User: The target is a HAD family hydrolase from Planctomycetota: MNIAFDIDDTITRHPVFFALVSQALVQAGHRVLILTFRDEHYRETTEADLHTWGITYDQLICWSMETCDLADIDTWKAEECRRHGVDVFFEDDPDVLARVDAATVCFMPFGSVSKSQKWNLTTARR
The starting binder is a nanobody: DVQLQASGGGSVQAGGSLRLSCVASQNILNFVAMGWYRQVPGSQRERVALISISKTSYAGSVEGRFTISRDNAKNSIYLQMNNLKPEDSAVYYCRAIIGKQYWGQGTQVTVSS

Predicted starting complex, target first:
């Protein structure tokens, strides 16, 4: 399978979890993609951060101010998911996920939750 | 987390001008994009203008009338809105993208004929 992870407020909120999952997925023969708005100009810094968090990945996909059209910024992650055949996408931003194809399994991780808190999830209709 | 403070909305007659400002809580040098979206009640939020460090993009309905700019020293972007039309009446939202996206509180723009 092709599994994509967002970085900010996804990996960065749960770095131990995504380190373990990414390592297990790659060892099982799955493809792990990182899909981020962190610009291509900062690729080296982004890769250093991923290494520090222990993330194992096959490809890092960055937004590029040089090659990406700014008019496409709202749909870019969804189009990259289609282009790369992403089967599962972990992304914290519901506006991004709302544009992803229905065939992709999406997970929206929530922030740090103490063991004493329970999540009440409601789909807001507006 | 990035906080965005928008200002400069108000009421103006058709053909008039307004300038919106949005101040970020941190420097904006490494932001992928900042910009303005607008929403009329009962409609989806629509993109108005975007700016990166090197590029701008405008919705067709505002091109030639609106100008987006940035001031990195003030952590701010601006939207100069000229030749305003009643169709430009909306709540205008500032947006920023750095890793994830952030939204400011809206500022009302009302254009009367």
């Amino acid at each position: 399978m092709n599994i994509a992870f967002d970085i900010d407020d996804t990996i960065t909120r749960h770095p131990v979890f995504f380190a373990l999952v990414s390592q297990a997925l790659v060892q099982a023969g799955h493809r792990v993609l990182i899909l981020t708005f962190r610009d291509e100009h900062y690729r080296e810094t982004t890769e250093a951060d991923l290494h520090t968090w222990g993330i194992t990945y096959d490809q890092l996909i960055c937004w590029s101010m040089e090659t990406c059209d700014l008019a496409d910024i709202d749909t870019w992650k969804a189009e990259e998911c289609r282009r790369h055949g992403v089967d599962v996408f972990f992304e914290d931003d519901p506006d991004v996920l709302a544009r992803v194809d229905a065939a992709t399994v999406c997970f929206m991780p929530f922030g740090s939750v103490s063991k004493s808190q329970k999540w009440n999830l409601t789909t807001a209709r507006r | 987390d990035v906080q965005l403070q928008a200002s400069g909305g108000g009421s103006v007659q058709a053909g008039g001008s307004l300038r919106l400002s949005c101040v970020a809580s941190q420097n904006i040098l490494n932001f992928v994009a900042m910009g303005w979206y607008r929403q009329v009640p009962g409609s989806q939020r629509e993109r108005v203008a975007l700016i990166s460090i090197s590029k701008t993009s405008y919705a067709g309905s505002v091109e030639g009338r609106f100008t987006i700019s940035r001031d990195n020293a003030k952590n701010s972007i601006y939207l100069q809105m000229n030749n305003l039309k009643p169709e430009d009446s909306a709540v205008y939202y500032c947006r920023a993208i750095i890793g994830k996206q952030y939204w400011g509180q809206g500022t009302q723009v009302t254009v009367s004929s």
Where does it sit?

Reply: It covers a hydrophobic patch of target Phe37, Trp63, Leu70 and Ile73, bordered by aspartates. Binder Tyr37, Arg47 and Arg95 converge on target Asp74, while binder Lys100 pairs with target Asp9. Numbering is sequential along each chain and follows no antibody scheme. Every structure and effect here is a computed prediction, with no lab measurement behind it. Each design is built on and compared with the best so far, the incumbent.

User: Binder Val32 in CDR1 rests on target Trp63, and its neighbor Ala33 grazes target Leu70 and Ile73. Does Val32Ile with Ala33Val improve or worsen binding?

Reply: It worsens predicted binding, so the start remains the incumbent. The isoleucine reaches target Phe37, Asp39, Trp63 and Met65, and the new valine meets target Leu70 and Ile73. However, binder Arg47 loses its salt bridge to target Asp74, and binder Asn30 leaves target Tyr42. Those losses may outweigh the extra packing.

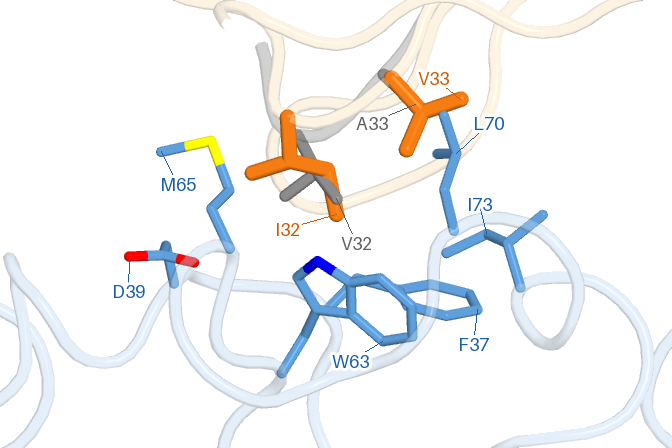
Val32Ile and Ala33Val, with old side chains gray, new ones orange, and target Phe37, Trp63, Leu70 and Ile73 blue. Here and below, any dashes link polar atoms that lie close in one sampled model; some don't hold up in repeat predictions, and the text doesn't count them.

User: Good or bad for binding: Val32Trp with Leu50Met? The old residues touch target Trp63 and Leu70, respectively.

Reply: Very bad, by the prediction. The tryptophan contacts target Phe37, Trp63, Met65 and Ile73, with a backbone hydrogen bond to the first. The methionine trades target Leu70 for Ile73, and binder Asn30 again leaves target Tyr42. The large ring may fit only at its neighbors' expense.

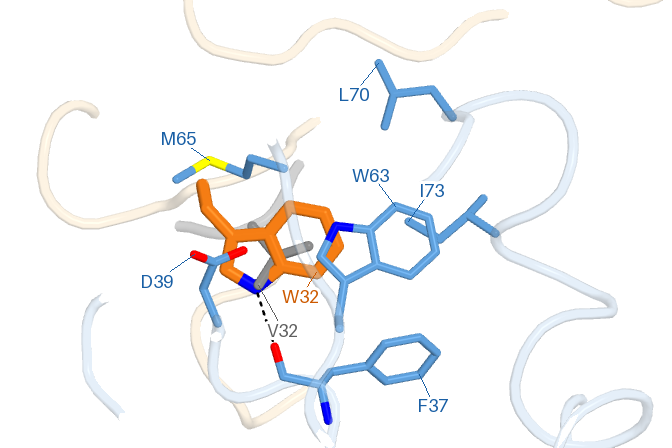
Val32Trp beside target Phe37, Trp63, Met65 and Ile73.

User: Binder Ile53 has no steady contact, and binder Gly99 skims target Asp8, Phe37 and Arg38. What is the expected effect of Ile53Tyr with Gly99Tyr?

Reply: They are expected to diminish binding. Binder Tyr53 finds target Met65, and binder Tyr99 lies against target Asp8 and Arg38. Accommodating two rings seems to disturb other contacts, including the hydrogen bond from binder Gln101 to target Asp93.

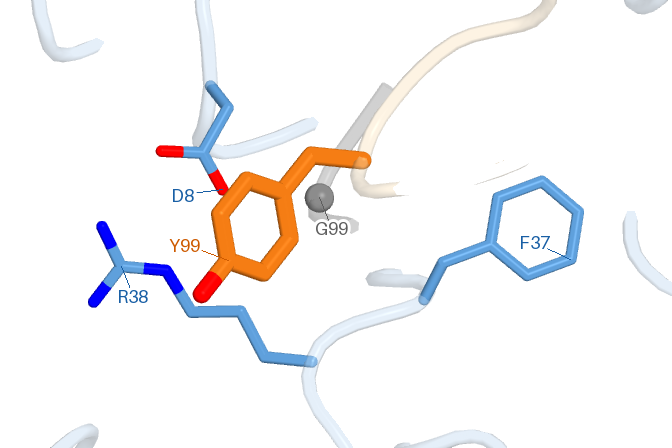
Gly99Tyr with target Asp8, Phe37 and Arg38.

User: Do Val32Met, Ala33Phe and Lys55Leu help or hurt? The first two positions face target Trp63, Leu70 and Ile73, while the lysine brushes target Met65, Glu66, Cys68 and Leu70.

Reply: They hurt predicted binding greatly. The nanobody cannot be placed reliably, so there are no new contacts to read. Crowding by a phenylalanine in an alanine's space is one possibility.

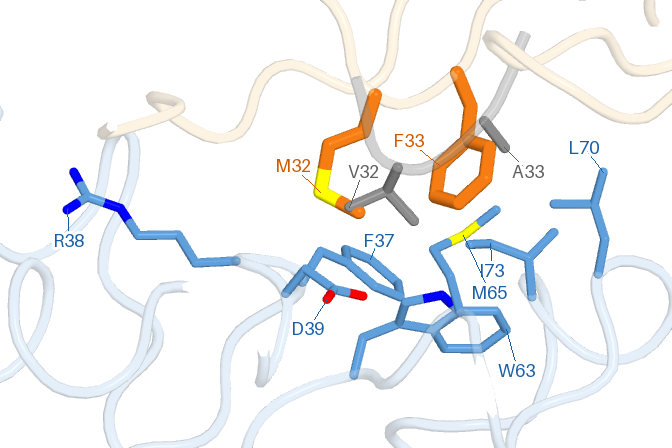
Val32Met and Ala33Phe near target Phe37, Trp63, Leu70 and Ile73.

User: Is Ser52Trp with Lys55Asn good or bad? In CDR2, the serine lightly touches target Leu70, and the lysine skirts that residue and the loop before it.

Reply: Very bad in the model, which finds no dependable binding arrangement. Tryptophan may be too large here, though its effect cannot be separated from the asparagine's.

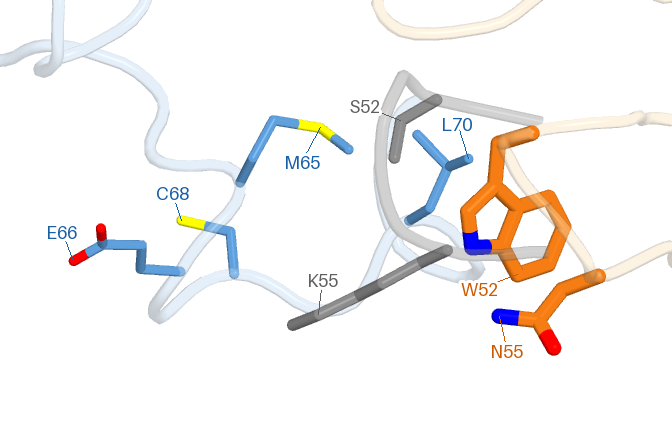
Ser52Trp and Lys55Asn with target Met65, Glu66, Cys68 and Leu70.

User: What should I expect from Val32Ile, Lys55Arg and Ser57Asp? The valine touches target Trp63, and the serine sits on target Leu70, which the lysine only grazes.

Reply: They are expected to enhance binding, and this design becomes the incumbent. The isoleucine spans target Phe37, Asp39, Trp63, Met65 and Ile73. The aspartate meets target Ala71, the arginine brushes target Leu70, and binder Ser52 settles against that leucine. Unlike in the first design, the salt bridge from binder Arg47 survives, which may let the added packing pay off. No single substitution can take the credit.

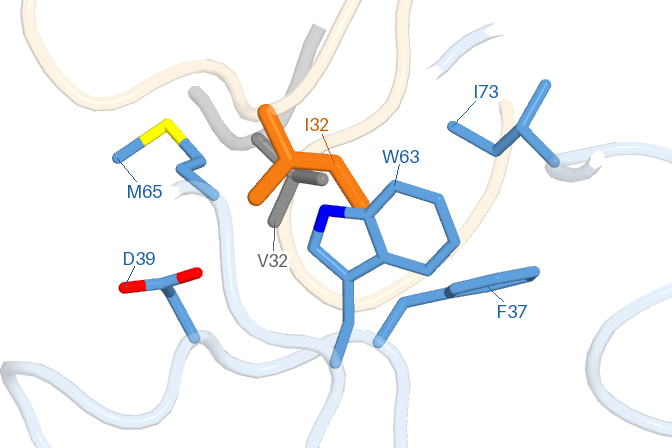
Val32Ile among target Phe37, Asp39, Trp63, Met65 and Ile73.

User: Binder Ile32 now fills that patch, and binder Phe31 just reaches target Met65. Does Phe31Pro with Ile32Glu improve or worsen things?

Reply: It worsens modelled binding. The glutamate hydrogen-bonds to the backbone of target Asp39 but gives up target Met65 and Ile73, while the proline stays peripheral. A charge probably suits this greasy surface poorly, and proline may constrain the loop.

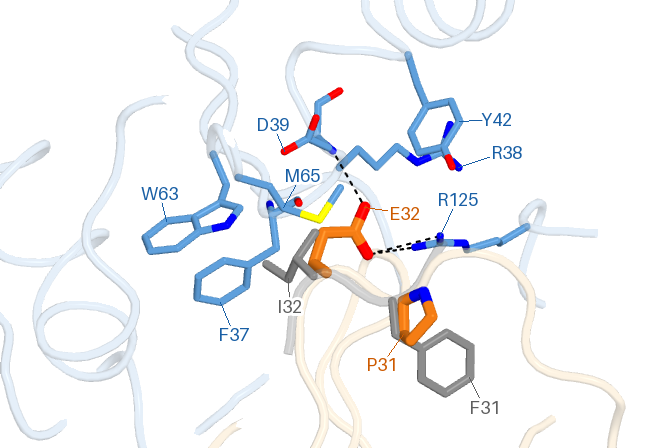
Ile32Glu and Phe31Pro near target Phe37, Asp39, Trp63 and Met65.

User: Good or bad: Ile32Val with Gln101Arg? The isoleucine covers the patch around target Trp63, and the CDR3 glutamine hydrogen-bonds to target Asp93 and Asp95.

Reply: Very bad for computed binding. The arginine touches target Phe37 and forms salt bridges with target Asp74 and Asp93, but the valine keeps only target Trp63. Lost packing may matter, as may another positive charge at an aspartate already paired with two arginines.

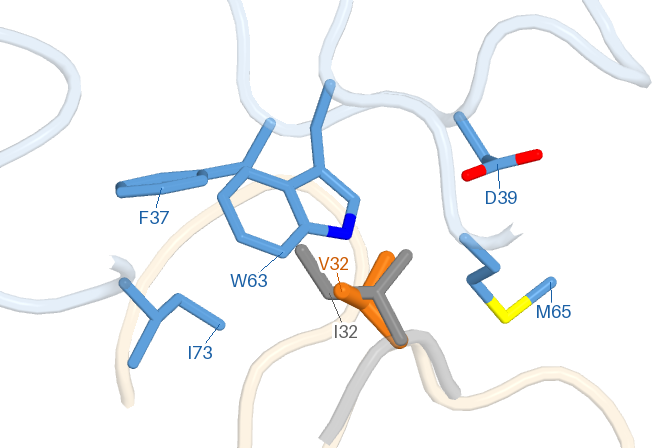
Ile32Val facing target Phe37, Trp63, Met65 and Ile73.

User: Binder Ser52 lies on target Leu70, and binder Ile97 on target Phe37 and Ile73. What is expected of Ser52Val with Ile97Phe?

Reply: Binding is expected to fall sharply, and no trustworthy placement emerges. Both substitutions enlarge residues already in contact, so overfilling is plausible.

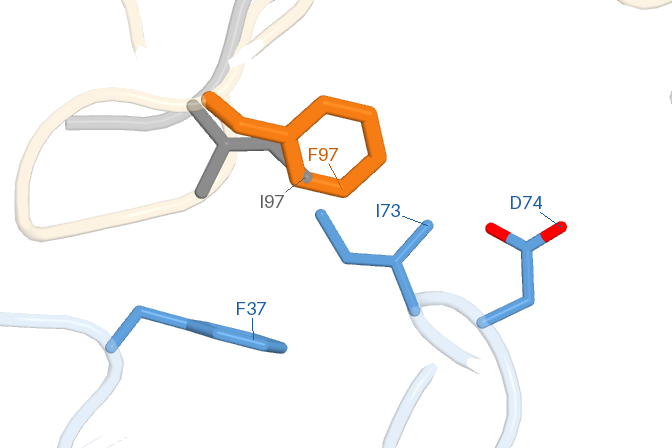
Ile97Phe beside target Phe37, Ile73 and Asp74.

User: Does Phe31Ile with Gly99Met strengthen or weaken binding? The phenylalanine grazes target Met65, and the glycine target Asp8, Phe37 and Arg38.

Reply: It greatly weakens predicted binding, leaving the complex too uncertain to describe. Both designs replacing this glycine fare worse, so CDR3 may need its small size or flexibility.

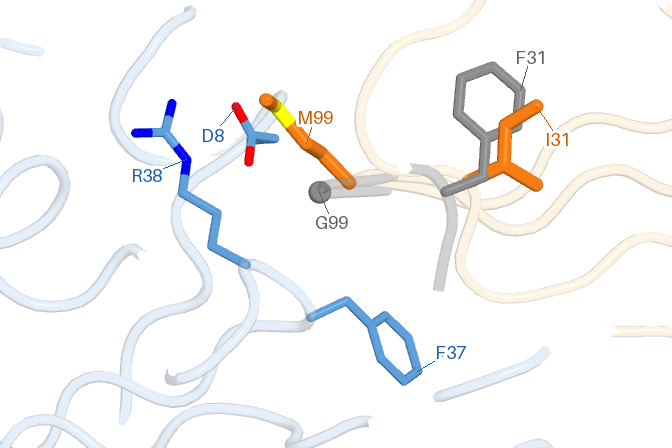
Gly99Met and Phe31Ile, with target Asp8, Phe37 and Arg38.

User: Are Phe31Val, Leu50Ser and Ser52Ala good or bad? The phenylalanine skims target Met65, and the other two press on target Leu70.

Reply: Very bad, as modelled. All three replacements keep those partners, but binder Arg47 loses its packing and backbone hydrogen bond with target Ala71. Shrinking the leucine to a polar serine may loosen the hold on this helix.

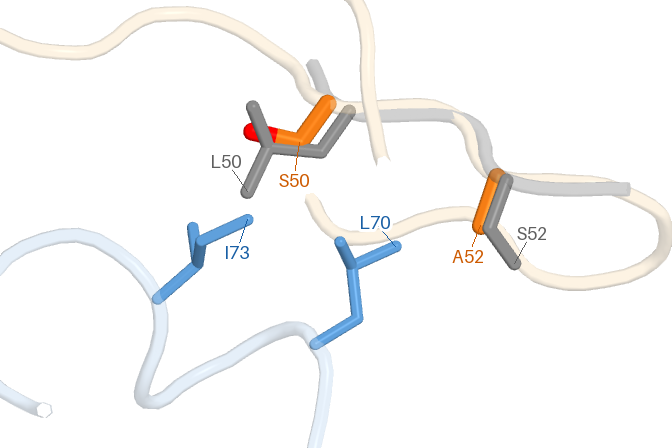
Leu50Ser and Ser52Ala with target Leu70 and Ile73.

User: Binder Asn30 hydrogen-bonds to target Tyr42, and binder Gln101 to target Asp93 and Asp95. What is the likely effect of Asn30His with Gln101Lys?

Reply: A large drop in binding is expected. The histidine preserves its predecessor's contacts, while the lysine turns to target Phe37 and Asp74, and binder Ser52 leaves target Leu70. As with arginine, a positive charge here seems unhelpful despite forming a salt bridge.

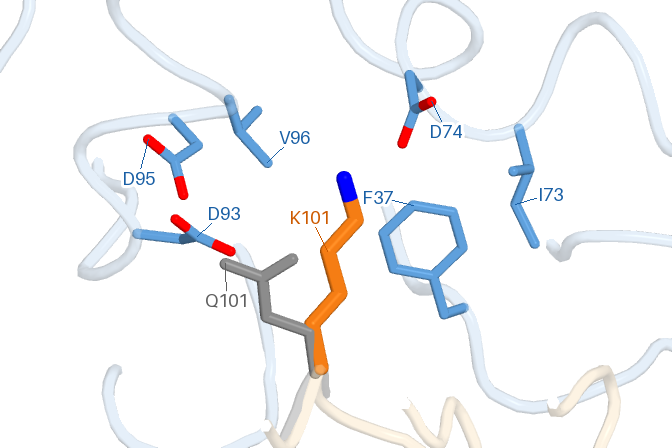
Gln101Lys near target Phe37, Asp74, Asp93 and Asp95.

User: Does Ala33Val with Gln101Ile improve or worsen binding? The alanine hardly reaches target Leu70 and Ile73, and the glutamine bonds to target Asp93 and Asp95.

Reply: It improves predicted binding, and both substitutions join the incumbent. The valine nestles against target Leu70 and Ile73, and the isoleucine against target Phe37 and Asp93. Nonpolar packing apparently outweighs the lost hydrogen bonds. Ala33Val also appears in the first design, which loses, so its value may depend on its company.

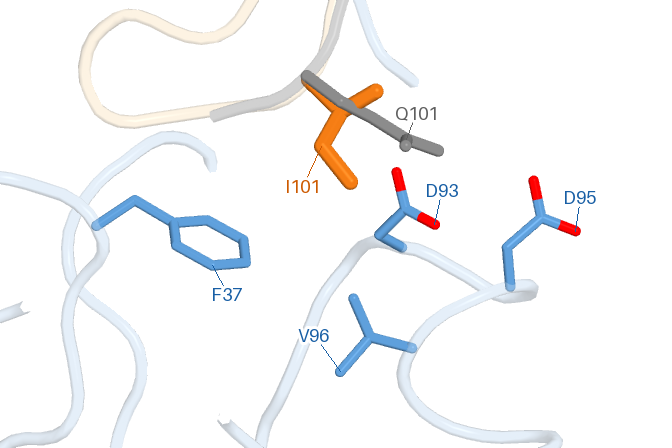
Gln101Ile with target Phe37, Asp93, Asp95 and Val96.

User: In this incumbent, binder Ile32 contacts target Phe37 and Trp63, and binder Asp57 target Leu70 and Ala71. Good or bad: Ile32Val with Asp57Asn?

Reply: Bad, according to the prediction. The asparagine keeps the same partners, while the valine touches target Trp63 and Met65 but misses Phe37. Both returns to valine lose, suggesting that isoleucine's extra carbon is useful, although neither design isolates it.

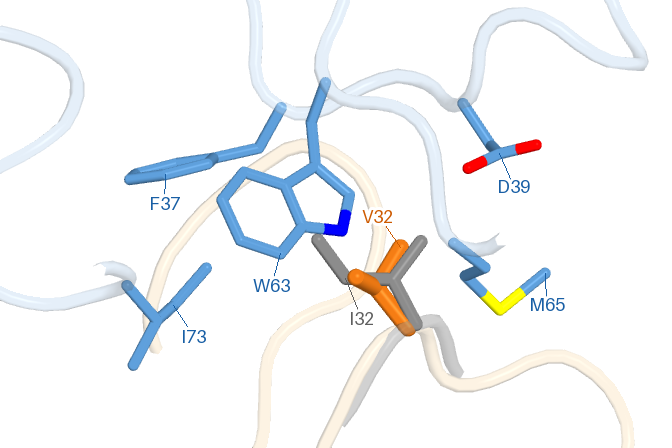
Ile32Val beside target Phe37, Trp63 and Met65.

User: What is expected from Ser52Thr with Arg55Phe? The serine rests on target Leu70, and the arginine brushes target Asp69 and Leu70.

Reply: They are expected to diminish binding greatly. The threonine still contacts target Leu70 and the phenylalanine grazes it, so the contacts do not explain the drop.

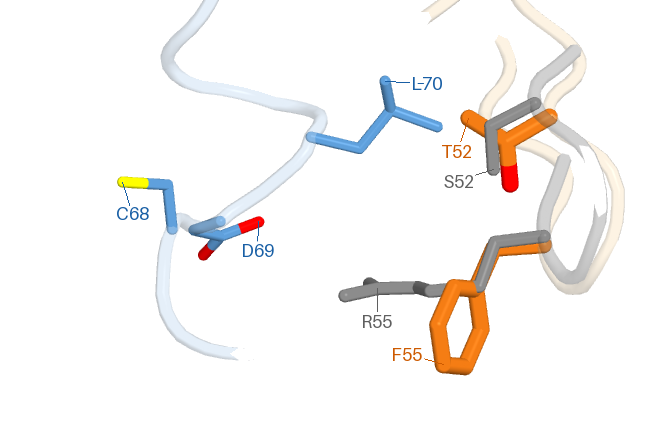
Ser52Thr and Arg55Phe with target Cys68, Asp69 and Leu70.

User: Do Val33Lys, Leu50Ile and Arg55Val help or hurt? All three old residues border target Leu70, and the valine also touches target Ile73.

Reply: They hurt computed binding severely, with no credible docked arrangement. Burying a lysine against hydrophobic residues is a likely cost, though the other two substitutions may contribute.

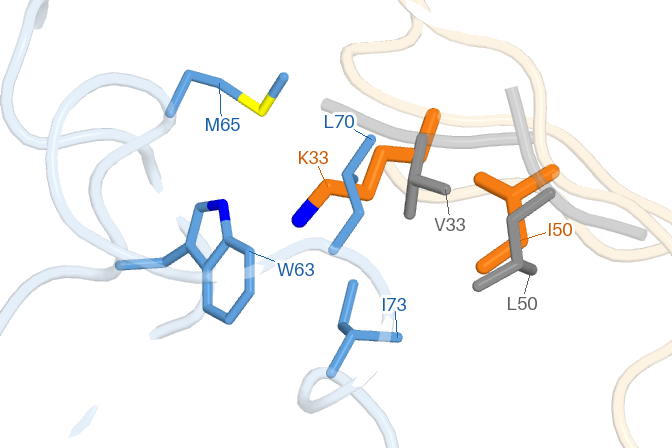
Val33Lys and Leu50Ile near target Trp63, Met65, Leu70 and Ile73.

User: Good or bad: Ile53Gly with Ser54Asp? The isoleucine only skims target Met65, and the serine has no lasting contact.

Reply: Good for predicted binding, making this the incumbent. The glycine remains marginal and the aspartate has no steady partner, but binder Arg55 gains a hydrogen bond to the backbone of target Cys68. Glycine and aspartate both suit tight turns, so they may help indirectly by reshaping CDR2.

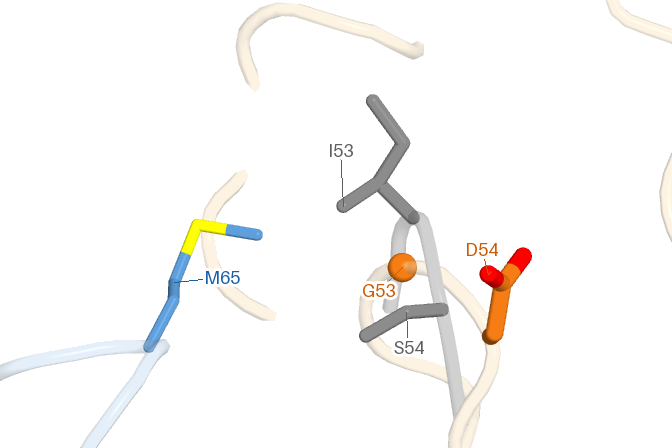
Ile53Gly and Ser54Asp with target Met65.

User: Besides that bond, binder Arg55 touches target Leu70, while binder Ile97 lies on target Phe37 and Ile73. What should Arg55Lys with Ile97Met do?

Reply: Much weaker binding is expected. The lysine bonds to the backbone of target Met65 instead, and the methionine extends to target Trp63. Binder Ile32 loses target Phe37 and Trp63, and binder Arg47 loses its salt bridge. The longer methionine may be displacing CDR1.

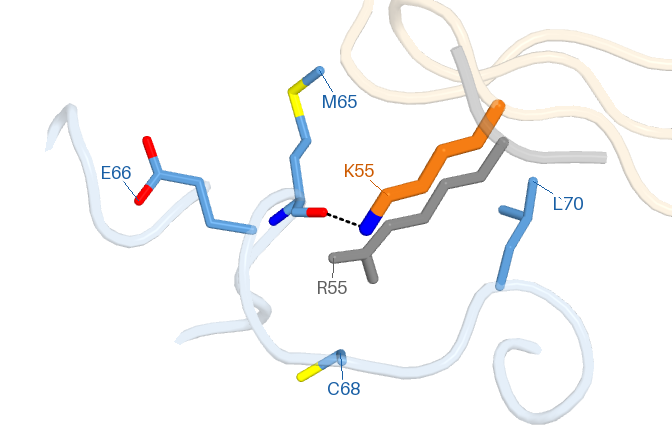
Arg55Lys beside target Met65, Glu66, Cys68 and Leu70.

User: Binder Ser52 touches target Leu70, and binder Ile98 target Trp119. Does Ser52Trp with Ile98Met improve or worsen binding?

Reply: It worsens predicted binding by a wide margin. The tryptophan moves to target Met65, the methionine holds no stable contact, and binder Arg55 loses its bond to target Cys68. Bulk at binder position 52 probably disrupts the loop's fit.

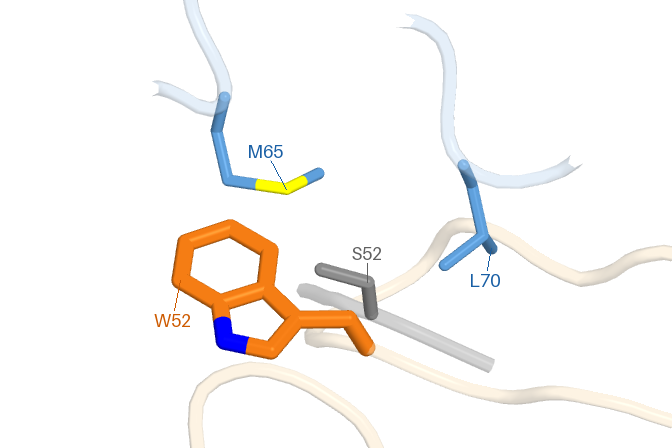
Ser52Trp with target Met65 and Leu70.

User: Which design is best overall?

Reply: The incumbent carrying Val32Ile, Ala33Val, Ile53Gly, Ser54Asp, Lys55Arg, Ser57Asp and Gln101Ile. It is predicted to bind far better than the start, with a confidently modelled interface.
Its sequence is: DVQLQASGGGSVQAGGSLRLSCVASQNILNFIVMGWYRQVPGSQRERVALISGDRTDYAGSVEGRFTISRDNAKNSIYLQMNNLKPEDSAVYYCRAIIGKIYWGQGTQVTVSS

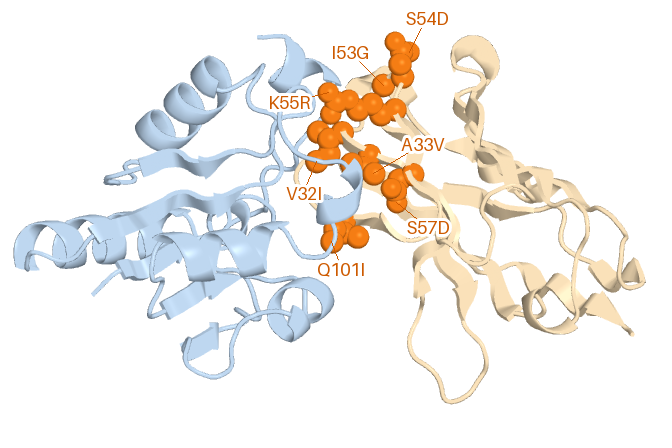
The whole final complex, with the target pale blue, the binder pale orange and side chains that differ from the start as orange spheres.

User: What does this target want from a binder?

Reply: The predictions favor medium-sized, branched hydrophobic side chains on the patch formed by target Phe37, Trp63, Met65, Leu70 and Ile73. Binder Ile32, Val33, Leu50, Ile97 and Ile101 supply them, with binder Ile98 on target Trp119. Around that core, they favor keeping the polar anchors: binder Tyr37, Arg47 and Arg95 on target Asp74, and binder Lys100 on target Asp9. In the binder's CDR2, they favor a small Ser52, Gly53 and Asp54 in the turn, Arg55 reaching the target backbone, and Asp57 against the helix.

They disfavor aromatic bulk at binder positions 32, 33, 52 and 97, glutamate at 32, lysine at 33, positive charge at 101, and large replacements for Gly99. These are inferences from grouped substitutions, but a pattern recurs: added contacts often fail to improve predicted binding when established ones are displaced.